# Nanobody variants against a Gemmataceae plasmid stabilization system protein

The target is a plasmid stabilization system protein from Gemmataceae.

Target sequence: MNSPLQFHPATREEIREAYRWYEQQLTGLGQQFLDDCQNLFALIAESPLRFAFAEDDIREATLKRFPYTVYYRIVADHVRVLAIYHNARGNEPWRLRE

Starting nanobody, numbered sequentially along the chain: QVQLQESGGGLVQAGGSLRLSCAASGSTISGFNIGWYRQAPGKLRELVAAISSDGSTYYADSVKGRFTISRDNAKNTVYLQMNSLKAEDTAVYYCNALDIESEYVSMYWGQGTQVTVSS

The predicted pose of the binder on its target:
């Protein structure tokens, strides 16, 4: 019983920027990041209530192998992924995303 | 809109082989990250194998050396070759596609195909 995921437009460049950065560190590392993202998205879709709240109605789920957190909220008939964001970064634009 | 359809599941004796197919329609999936997942009764869905658009692969430790993921872009299809099957491989197998190439990120699931390994 999977909830459909809808991705905020900003998430595309967040994922691709991280992918490019890891590929620059080591060939193949960006792919491992993408695999970790895909797996976490699958878990969120399967069990959207399993992860803790970060703030208000926004939940947070951290990647298994990389220091990134997926921020999302649950809307009536789907999950809205707001951001994929590095854990150490401070300017948290996901707080303003709808 | 992409639709994914798994096929090739069935009943097989331990030690046997199966090849699963994940056929896509509605768009080409050559640029997508494709994963095979499985779910046994009472267990959570787990990633088994993945293949990127550039051919890079990942395998769960439980299947390394026995399973091979491959992509045929001309047929818009991803395969999972499963050799030396064991009873613990019994599960529903699902195909998942993650698109980060288009204007928006999208993720798609197939409906699943049952694999049953008997002794």
């Amino acid at each position: 019983m999977n909830s459909p995921l809808q991705f905020h437009p900003a998430t595309r460049e967040e994922i691709r920027e991280a992918y490019r950065w890891y590929e620059q560190q080591l060939t193949g590392l960006g792919q491992q990041f993408l695999d970790d993202c895909q797996n976490l998205f699958a878990l969120i879709a399967e069990s959207p209530l399993r992860f803790a709240f970060a703030e208000d109605d926004i939940r947070e789920a951290t990647l298994k192998r990389f220091p990134y957190t997926v921020y999302y909220r649950i809307v009536a008939d789907h999950v809205r992924v707001l951001a994929i964001y590095h854990n150490a970064r401070g300017n948290e634009p996901w707080r303003l995303r709808e | 809109q992409v639709q994914l359809q798994e096929s090739g599941g069935g009943l097989v004796q331990a030690g046997g082989s199966l090849r699963l197919s994940c056929a896509a329609s509605g768009s080409t999936i050559s640029g997508f990250n494709i994963g095979w997942y499985r779910q046994a009764p009472g267990k959570l869905r787990e990633l088994v194998a993945a293949i990127s658009s550039d051919g890079s692969t990942y395998y769960a430790d439980s299947v390394k050396g026995r399973f091979t993921i491959s992509r045929d872009n001309a047929k818009n299809t991803v395969y999972l070759q499963m050799n030396s099957l064991k009873a613990e491989d019994t599960a529903v197998y699902y195909c998942n596609a993650l698109d980060i190439e288009s204007e928006y990120v999208s993720m798609y699931w197939g409906q699943g195909t049952q694999v049953t390994v008997s002794s």

All structures and binding effects described here are predicted by computation, and none has been measured.

## CDR3 and CDR1 against the target helices

The first variant carries N96S/L98V in CDR3, and the modelled interface deteriorates. In the starting design, N96 hydrogen-bonds to target Q38, while L98 rests against target L34, Q38 and F41. The variant docks differently, with S96 bonding to target Q31 and V98 lying against target Y19, Q31 and L34. The shorter pair may be unable to hold the original position, so the starting design remains the incumbent.

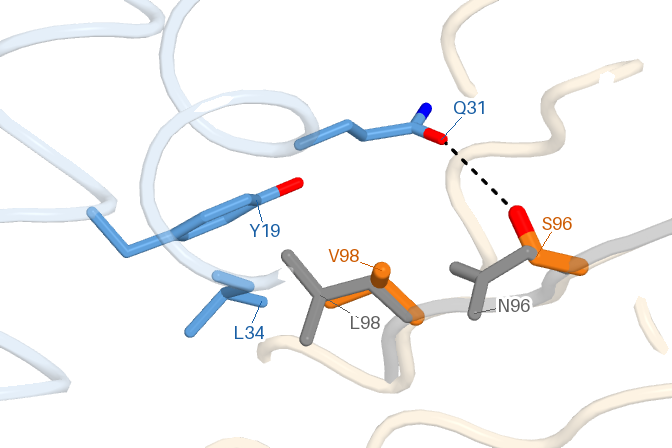
N96S/L98V near target Y19, Q31 and L34, with the binders superposed, old side chains gray, new ones orange and target residues blue. In every panel, a dashed line is a polar contact in that particular model; some don't hold up in repeat predictions, and the text doesn't count them.

With N33R/S56I, the modelled interface is essentially unchanged. In CDR1, R33 keeps the asparagine's contacts with target L34 and Q38, adds a hydrogen bond to target Q31 and forms a salt bridge with target D35 in place of a hydrogen bond. In CDR2, I56 packs against Q31, which serine only grazed. These additions bring no net benefit, and neither edit is kept.

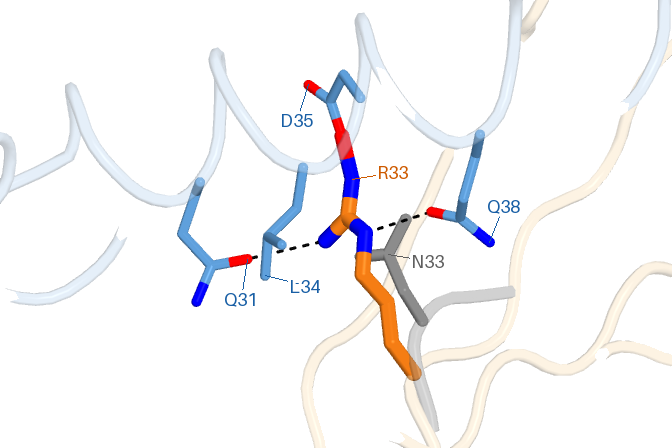
N33R beside target Q31, L34, D35 and Q38.

The modelled interface deteriorates sharply with the CDR3 pair I100V/S102G. In the incumbent, I100 lies against target I15 and L34, and the backbones of I100 and S102 hydrogen-bond to target R16 and R12, respectively. The variant cannot be placed with confidence. Valine offers less nonpolar surface and glycine may loosen the loop, but their effects cannot be separated here.

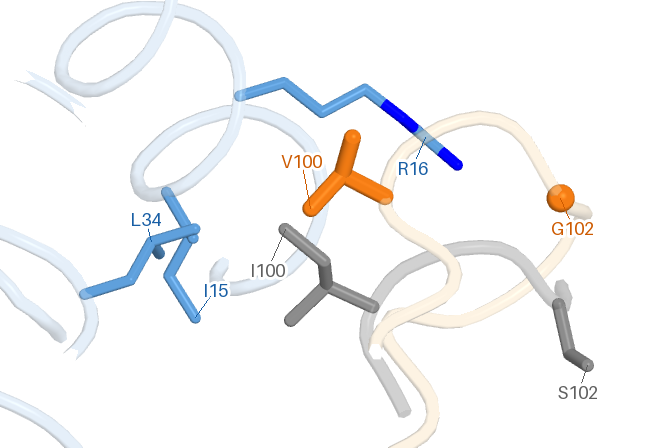
I100V/S102G with target I15, R16 and L34.

Y104F/S106P, further along CDR3, also causes a large deterioration in the modelled interface. Binder Y104 ordinarily rests on target P9, and S106 just brushes target F7. No reliable docking emerges for the variant. Phenylalanine removes only a hydroxyl, whereas proline restricts the backbone and removes its amide hydrogen, making S106P the likelier, though unproven, cause.

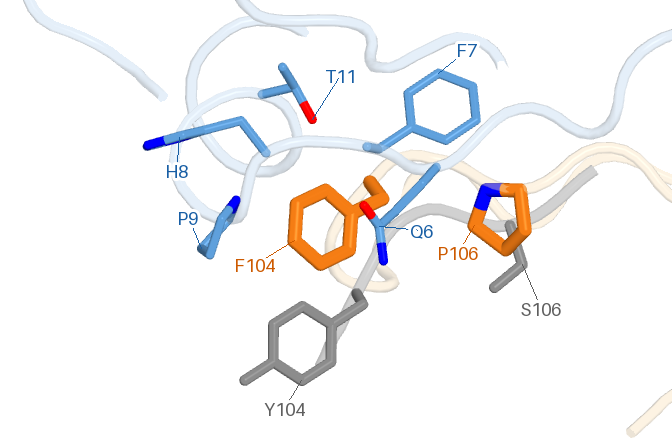
Y104F/S106P superposed on the earlier complex, near target F7, H8 and P9.

Combining G35D in CDR1 with I100Y makes the modelled interface much worse. Binder G35 sits at the edge of contact with target Q38, and I100 fits against target I15 and L34. The variant has no trustworthy placement. Either a charge where there was no side chain or a large ring in place of isoleucine could crowd the interface.

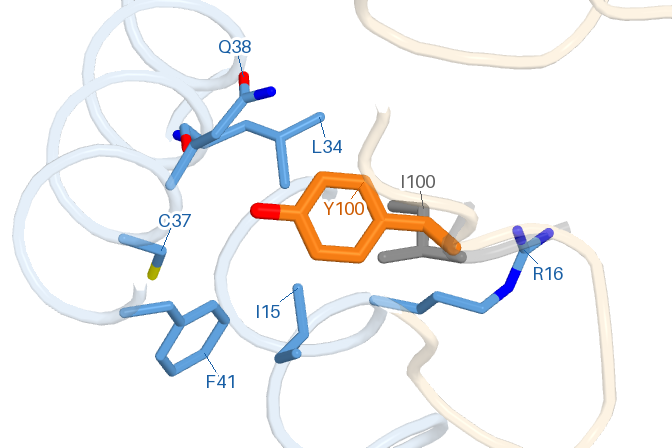
I100Y superposed on the earlier complex, among target I15, R16, L34 and F41.

## The CDR2 edge and the CDR3 contacts

With I34H/Y58N, the modelled interface improves. Binder position 34, in CDR1, makes only marginal contact with target Q38 as either residue. In CDR2, Y58 hardly reached target D35, whereas N58 hydrogen-bonds to it. An amide is a suitable donor for that carboxylate and plausibly explains the gain, although the edits are not tested separately. Both pass into the new incumbent.

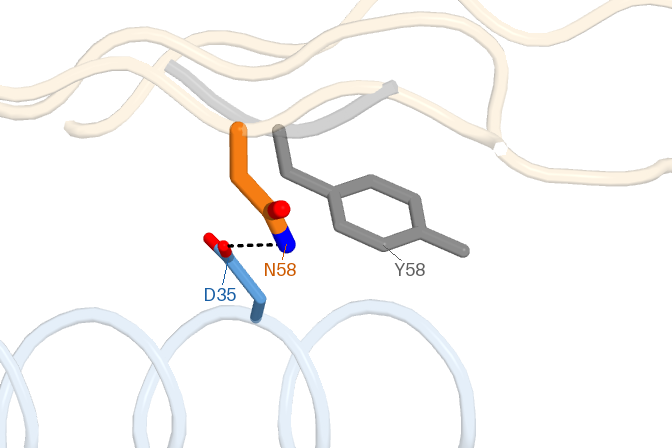
Y58N beside target D35.

N96S/I100L leads to a deterioration of the modelled interface. S96 retains the hydrogen bond to target Q38. L100 still meets target I15 and L34 and adds a backbone bond to target R12, but no longer packs against R16. Elsewhere, binder M107 gains contact with Q38 while L98 loses target F41. That lost nonpolar contact may outweigh the additions, and the pair is dropped.

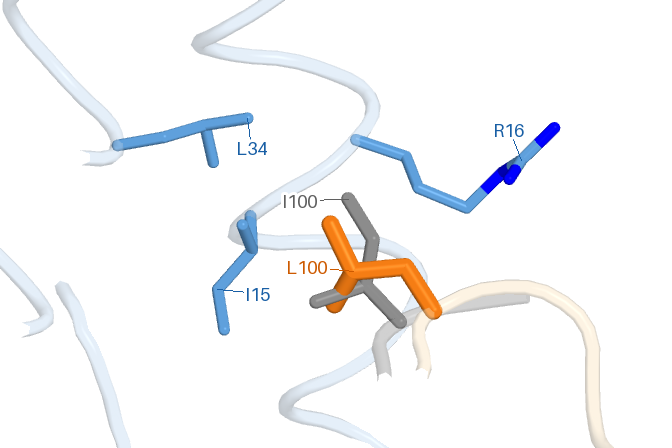
I100L with target I15, R16 and L34.

For L98P/Y104W, the modelled interface deteriorates severely. The nanobody adopts another orientation, in which P98 meets target Y19 and Q31 instead of L34, Q38 and F41, and W104 moves from target P9 to F7 and R12. As in the first variant, replacing L98 accompanies a change of docking, which suggests that leucine helps to seat the loop.

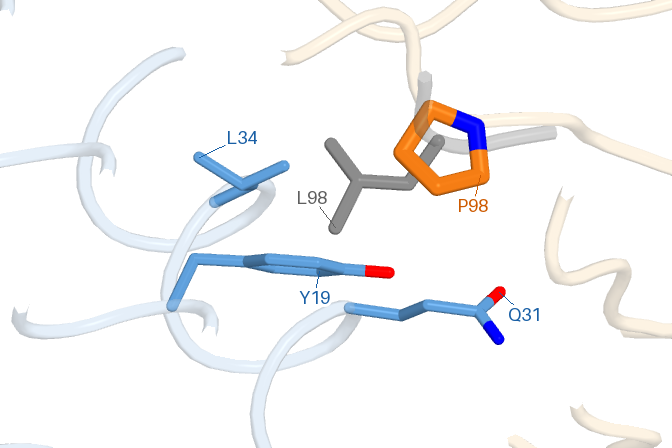
L98P near target Y19, Q31 and L34, with the binders superposed.

The single CDR2 edit D54G improves the modelled interface. Binder D54 only skimmed target Y19, and G54 has no consistent contact with the target, so the contacts do not explain the gain. Glycine may ease a turn in the loop or remove an unhelpful charge. The edit joins I34H/Y58N in the incumbent.

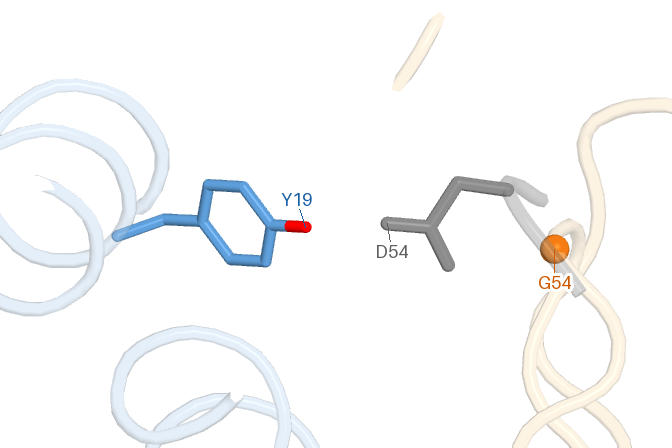
D54G near target Y19.

## Along the CDR3 loop

I100T/Y104F leaves the modelled interface about the same. T100 keeps the contact with target I15 and the backbone bond to target R16, while giving up target L34. F104 rests on target P9 as tyrosine did. Threonine is branched like isoleucine and seems an adequate substitute. The tyrosine hydroxyl appears dispensable, which adds to the suspicion against the earlier S106P. The incumbent is retained.

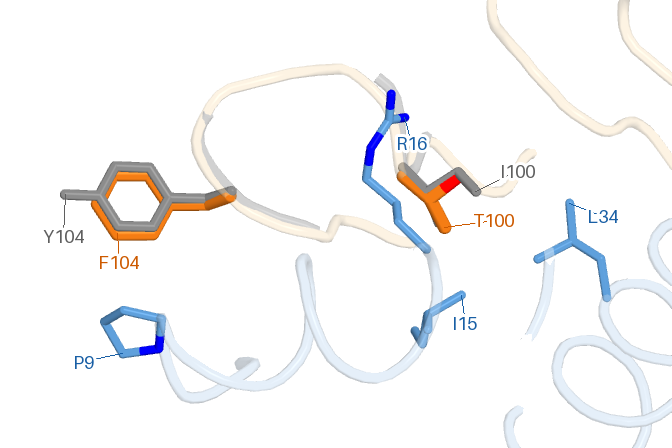
I100T/Y104F with target P9, I15, R16 and L34.

A large deterioration of the modelled interface follows N96T/S102T. Both threonines preserve the existing bonds, T96 to target Q38 and T102 through its backbone to target R12. Binder Y37 gains packing with target N39, and I100 a backbone bond to R12, but binder N33 loses its contact with target L34 and a hydrogen bond to Q38. The branched side chains may disturb CDR1 indirectly, although the contacts only partly explain so large an effect.

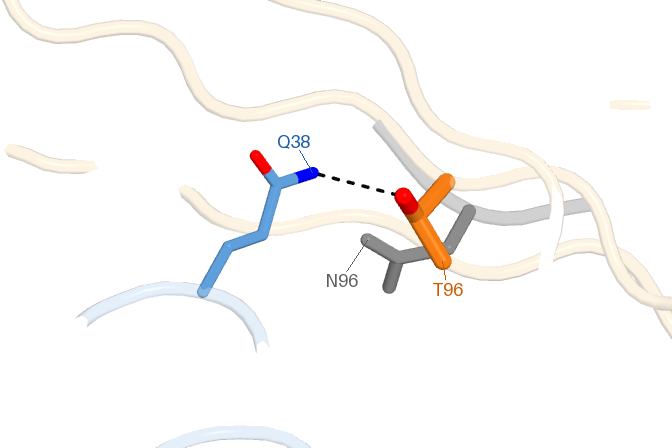
N96T beside target Q38.

With L98G/S106A, the modelled interface deteriorates greatly. Glycine has no side chain to lay against target L34, Q38 and F41, and in the altered docking it merely brushes target Q31. A106 loses the serine's faint contact with target F7. Since S106 contributed so little contact, removal of the leucine is the more plausible cause.

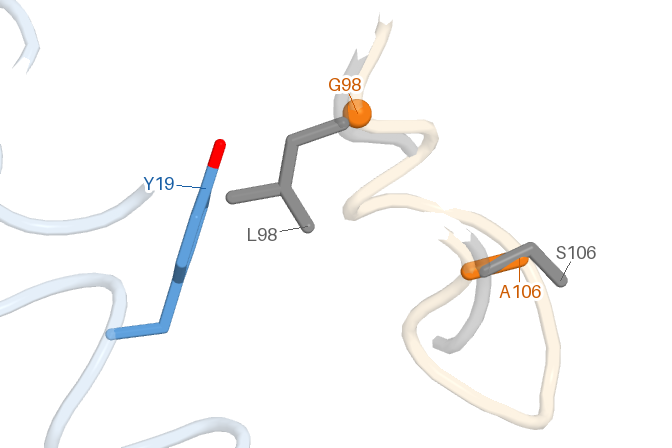
L98G/S106A near target Y19, with the binders superposed.

## Binder positions 33 and 100 around target L34

N33R/H34I, which restores the original isoleucine at binder position 34, improves the modelled interface. R33 keeps the hydrogen bond to target Q31, the packing against target L34 and the backbone bond to target Q38. It forms a salt bridge with target D35 but gives up the asparagine's other bond to Q38. I34 stays marginal, as H34 was, and binder S52 loses its packing against Q31.

Charge pairing is a reasonable explanation. Arginine brought no gain alongside S56I, however, so its value may depend on the surrounding residues, or the reversion may contribute. The incumbent now carries N33R/D54G/Y58N.

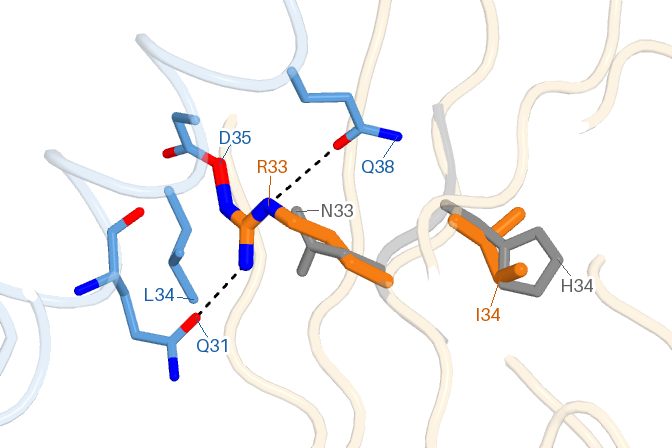
N33R/H34I with target Q31, L34, D35 and Q38.

On its own, I100A makes the modelled interface deteriorate. Isoleucine packed against target I15 and L34 and made a backbone bond to target R16, whereas alanine only grazes target R12, I15 and R16. Given the tolerance of threonine, this position seems to need enough side chain to reach I15, which a lone methyl group does not supply.

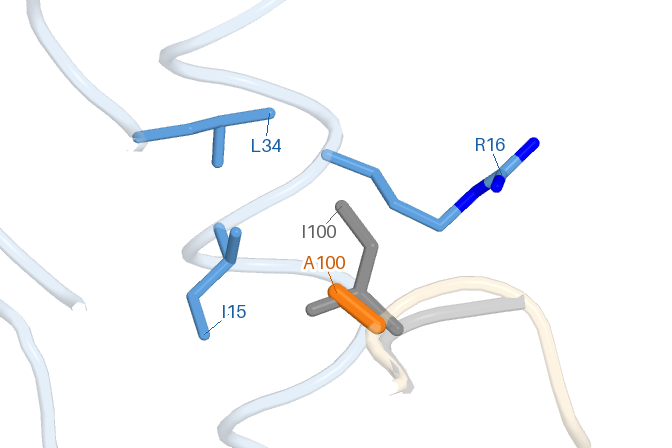
I100A with target I15, R16 and L34.

The modelled interface deteriorates markedly with R33T. Threonine retains only the backbone bond to target Q38, losing the contacts with target Q31, L34 and D35. Binder S52 regains its packing against Q31, but framework residues Y37 and L47 both lose target N39. This single edit shows that the side chain at 33 matters in the model, probably through both its reach and its pairing with D35.

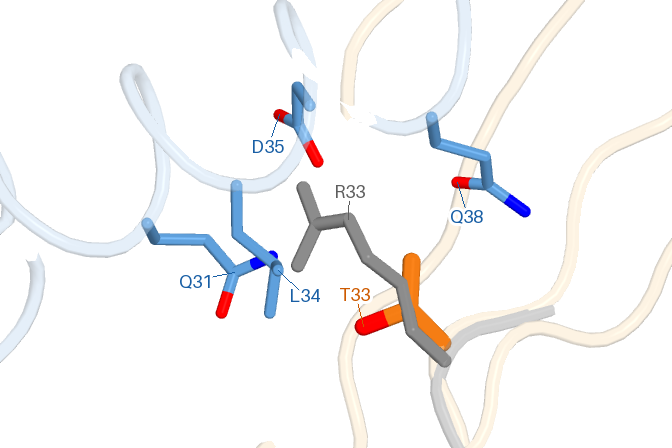
R33T beside target Q31, L34, D35 and Q38.

## The flanks of CDR3

I100L/M107F yields a poorer modelled interface. L100 keeps the isoleucine's contacts and again adds a backbone bond to target R12. F107 extends from the methionine's one partner, target F41, to target L5, F7 and A42 as well. The contacts do not account for the deterioration. Both variants containing I100L fall behind, so leucine's shape may fit less well, but neither isolates it.

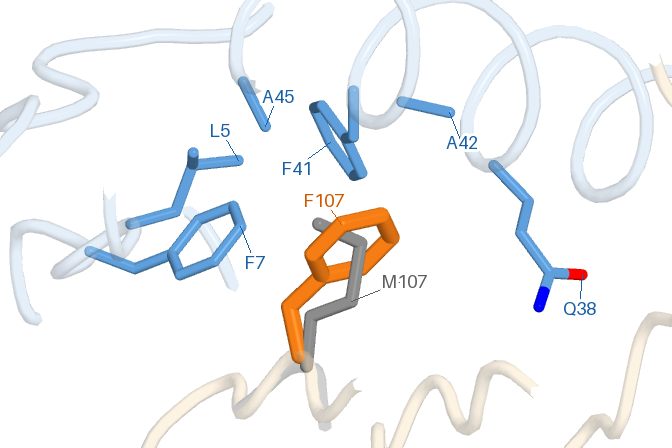
M107F among target L5, F7, F41 and A42.

Two glutamates, introduced by N96E/S102E, bring a steep deterioration in the modelled interface. The incumbent bonds to target Q38 through N96 and to target R12 through the backbone of S102, while the variant has no dependable docking. E102 might seem suited to the nearby arginine, but the existing bond needs no charge, and E96 may bury a carboxylate without a positive partner.

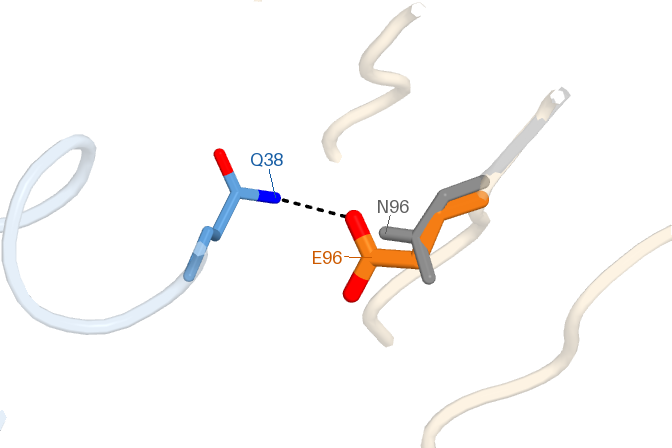
N96E beside target Q38.

N96R alone also makes the modelled interface far worse. The compact amide that bonded to target Q38 becomes a long, positively charged side chain, and the nanobody can no longer be positioned reliably. Crowding or burial of charge may be responsible. Serine, threonine and glutamate also fared poorly here, albeit with other edits, which suggests a close fit for asparagine.

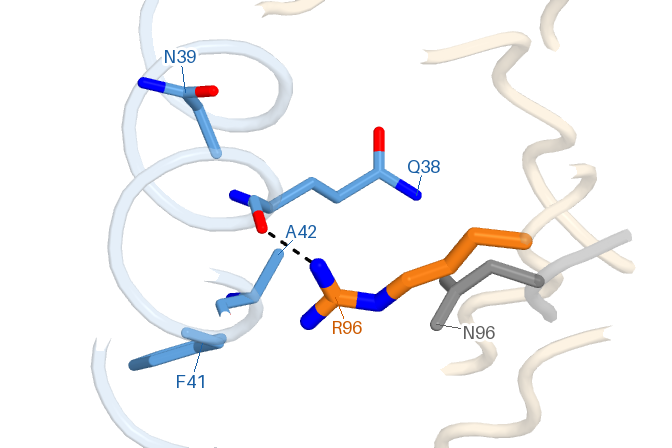
N96R among target Q38, N39, F41 and A42.

With R33N/V105F, the modelled interface deteriorates heavily. The nanobody shifts, and N33 is left just brushing target Q31 and Q38, without the salt bridge to target D35. F105 meets target F7, R12 and I15, as valine did. Binder I100 gains target Y19, and S102 and E103 gain backbone bonds to target R16 and R12, respectively. However, binder Y37 and L47 lose target N39, and L98 loses target F41. Asparagine made good contacts in earlier incumbents, so the larger ring may be pushing the binder out of position.

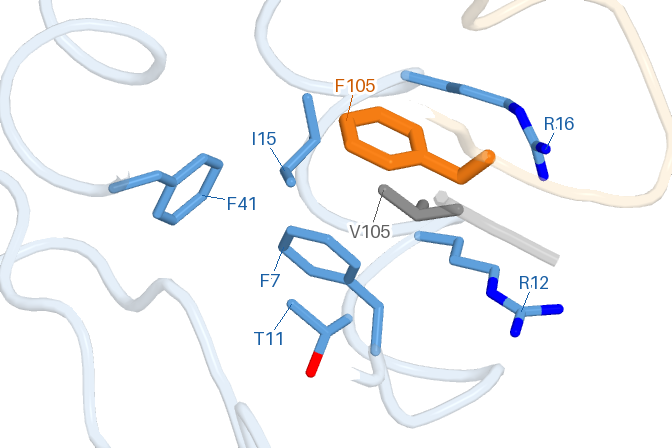
V105F among target F7, R12, I15 and F41.

## The interface as a whole

The best design carries N33R/D54G/Y58N. Its modelled interface is greatly improved over the starting one and is predicted with confidence.

Final sequence: QVQLQESGGGLVQAGGSLRLSCAASGSTISGFRIGWYRQAPGKLRELVAAISSGGSTNYADSVKGRFTISRDNAKNTVYLQMNSLKAEDTAVYYCNALDIESEYVSMYWGQGTQVTVSS

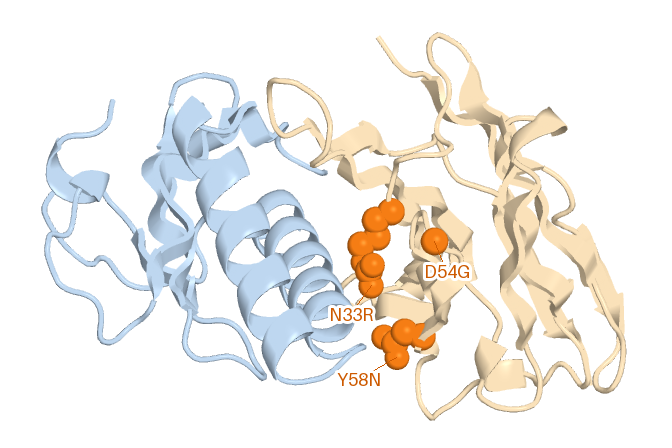
The whole final complex, with the target pale blue, the binder pale orange and side chains that differ from the start as orange spheres.

Along the target helix bearing Q31, L34, D35 and Q38, the predictions favor polar side chains of suitable reach. Arginine at binder position 33 spans Q31, L34 and D35, and asparagine at 96 bonds to Q38. The best design also has asparagine at 58, ultimately packed against D35, and glycine at 54, which helps without steady contact.

In CDR3, the predictions favor moderately sized nonpolar residues: L98 against target Q38 and F41, I100 against I15 and L34, V105 against F7, R12 and I15, and M107 against F41. Threonine at 100 and phenylalanine at 104 are tolerated together, the latter keeping a ring on target P9. The backbone of binder residues 100 to 102 bonds to target R12 and R16, and E101 pairs with R16. Framework residues Y37, Q39, L44, L47 and W109 cover target N39, A42 and E46, though none was edited.

The clearest edits to avoid are threonine at binder position 33, arginine at 96 and alanine at 100. Paired edits also argue against replacing L98 or S102, placing proline at 106, or adding bulk at 35, 105 or 107. Throughout, the predictions favor preserving the seating of CDR3 over simply adding contacts.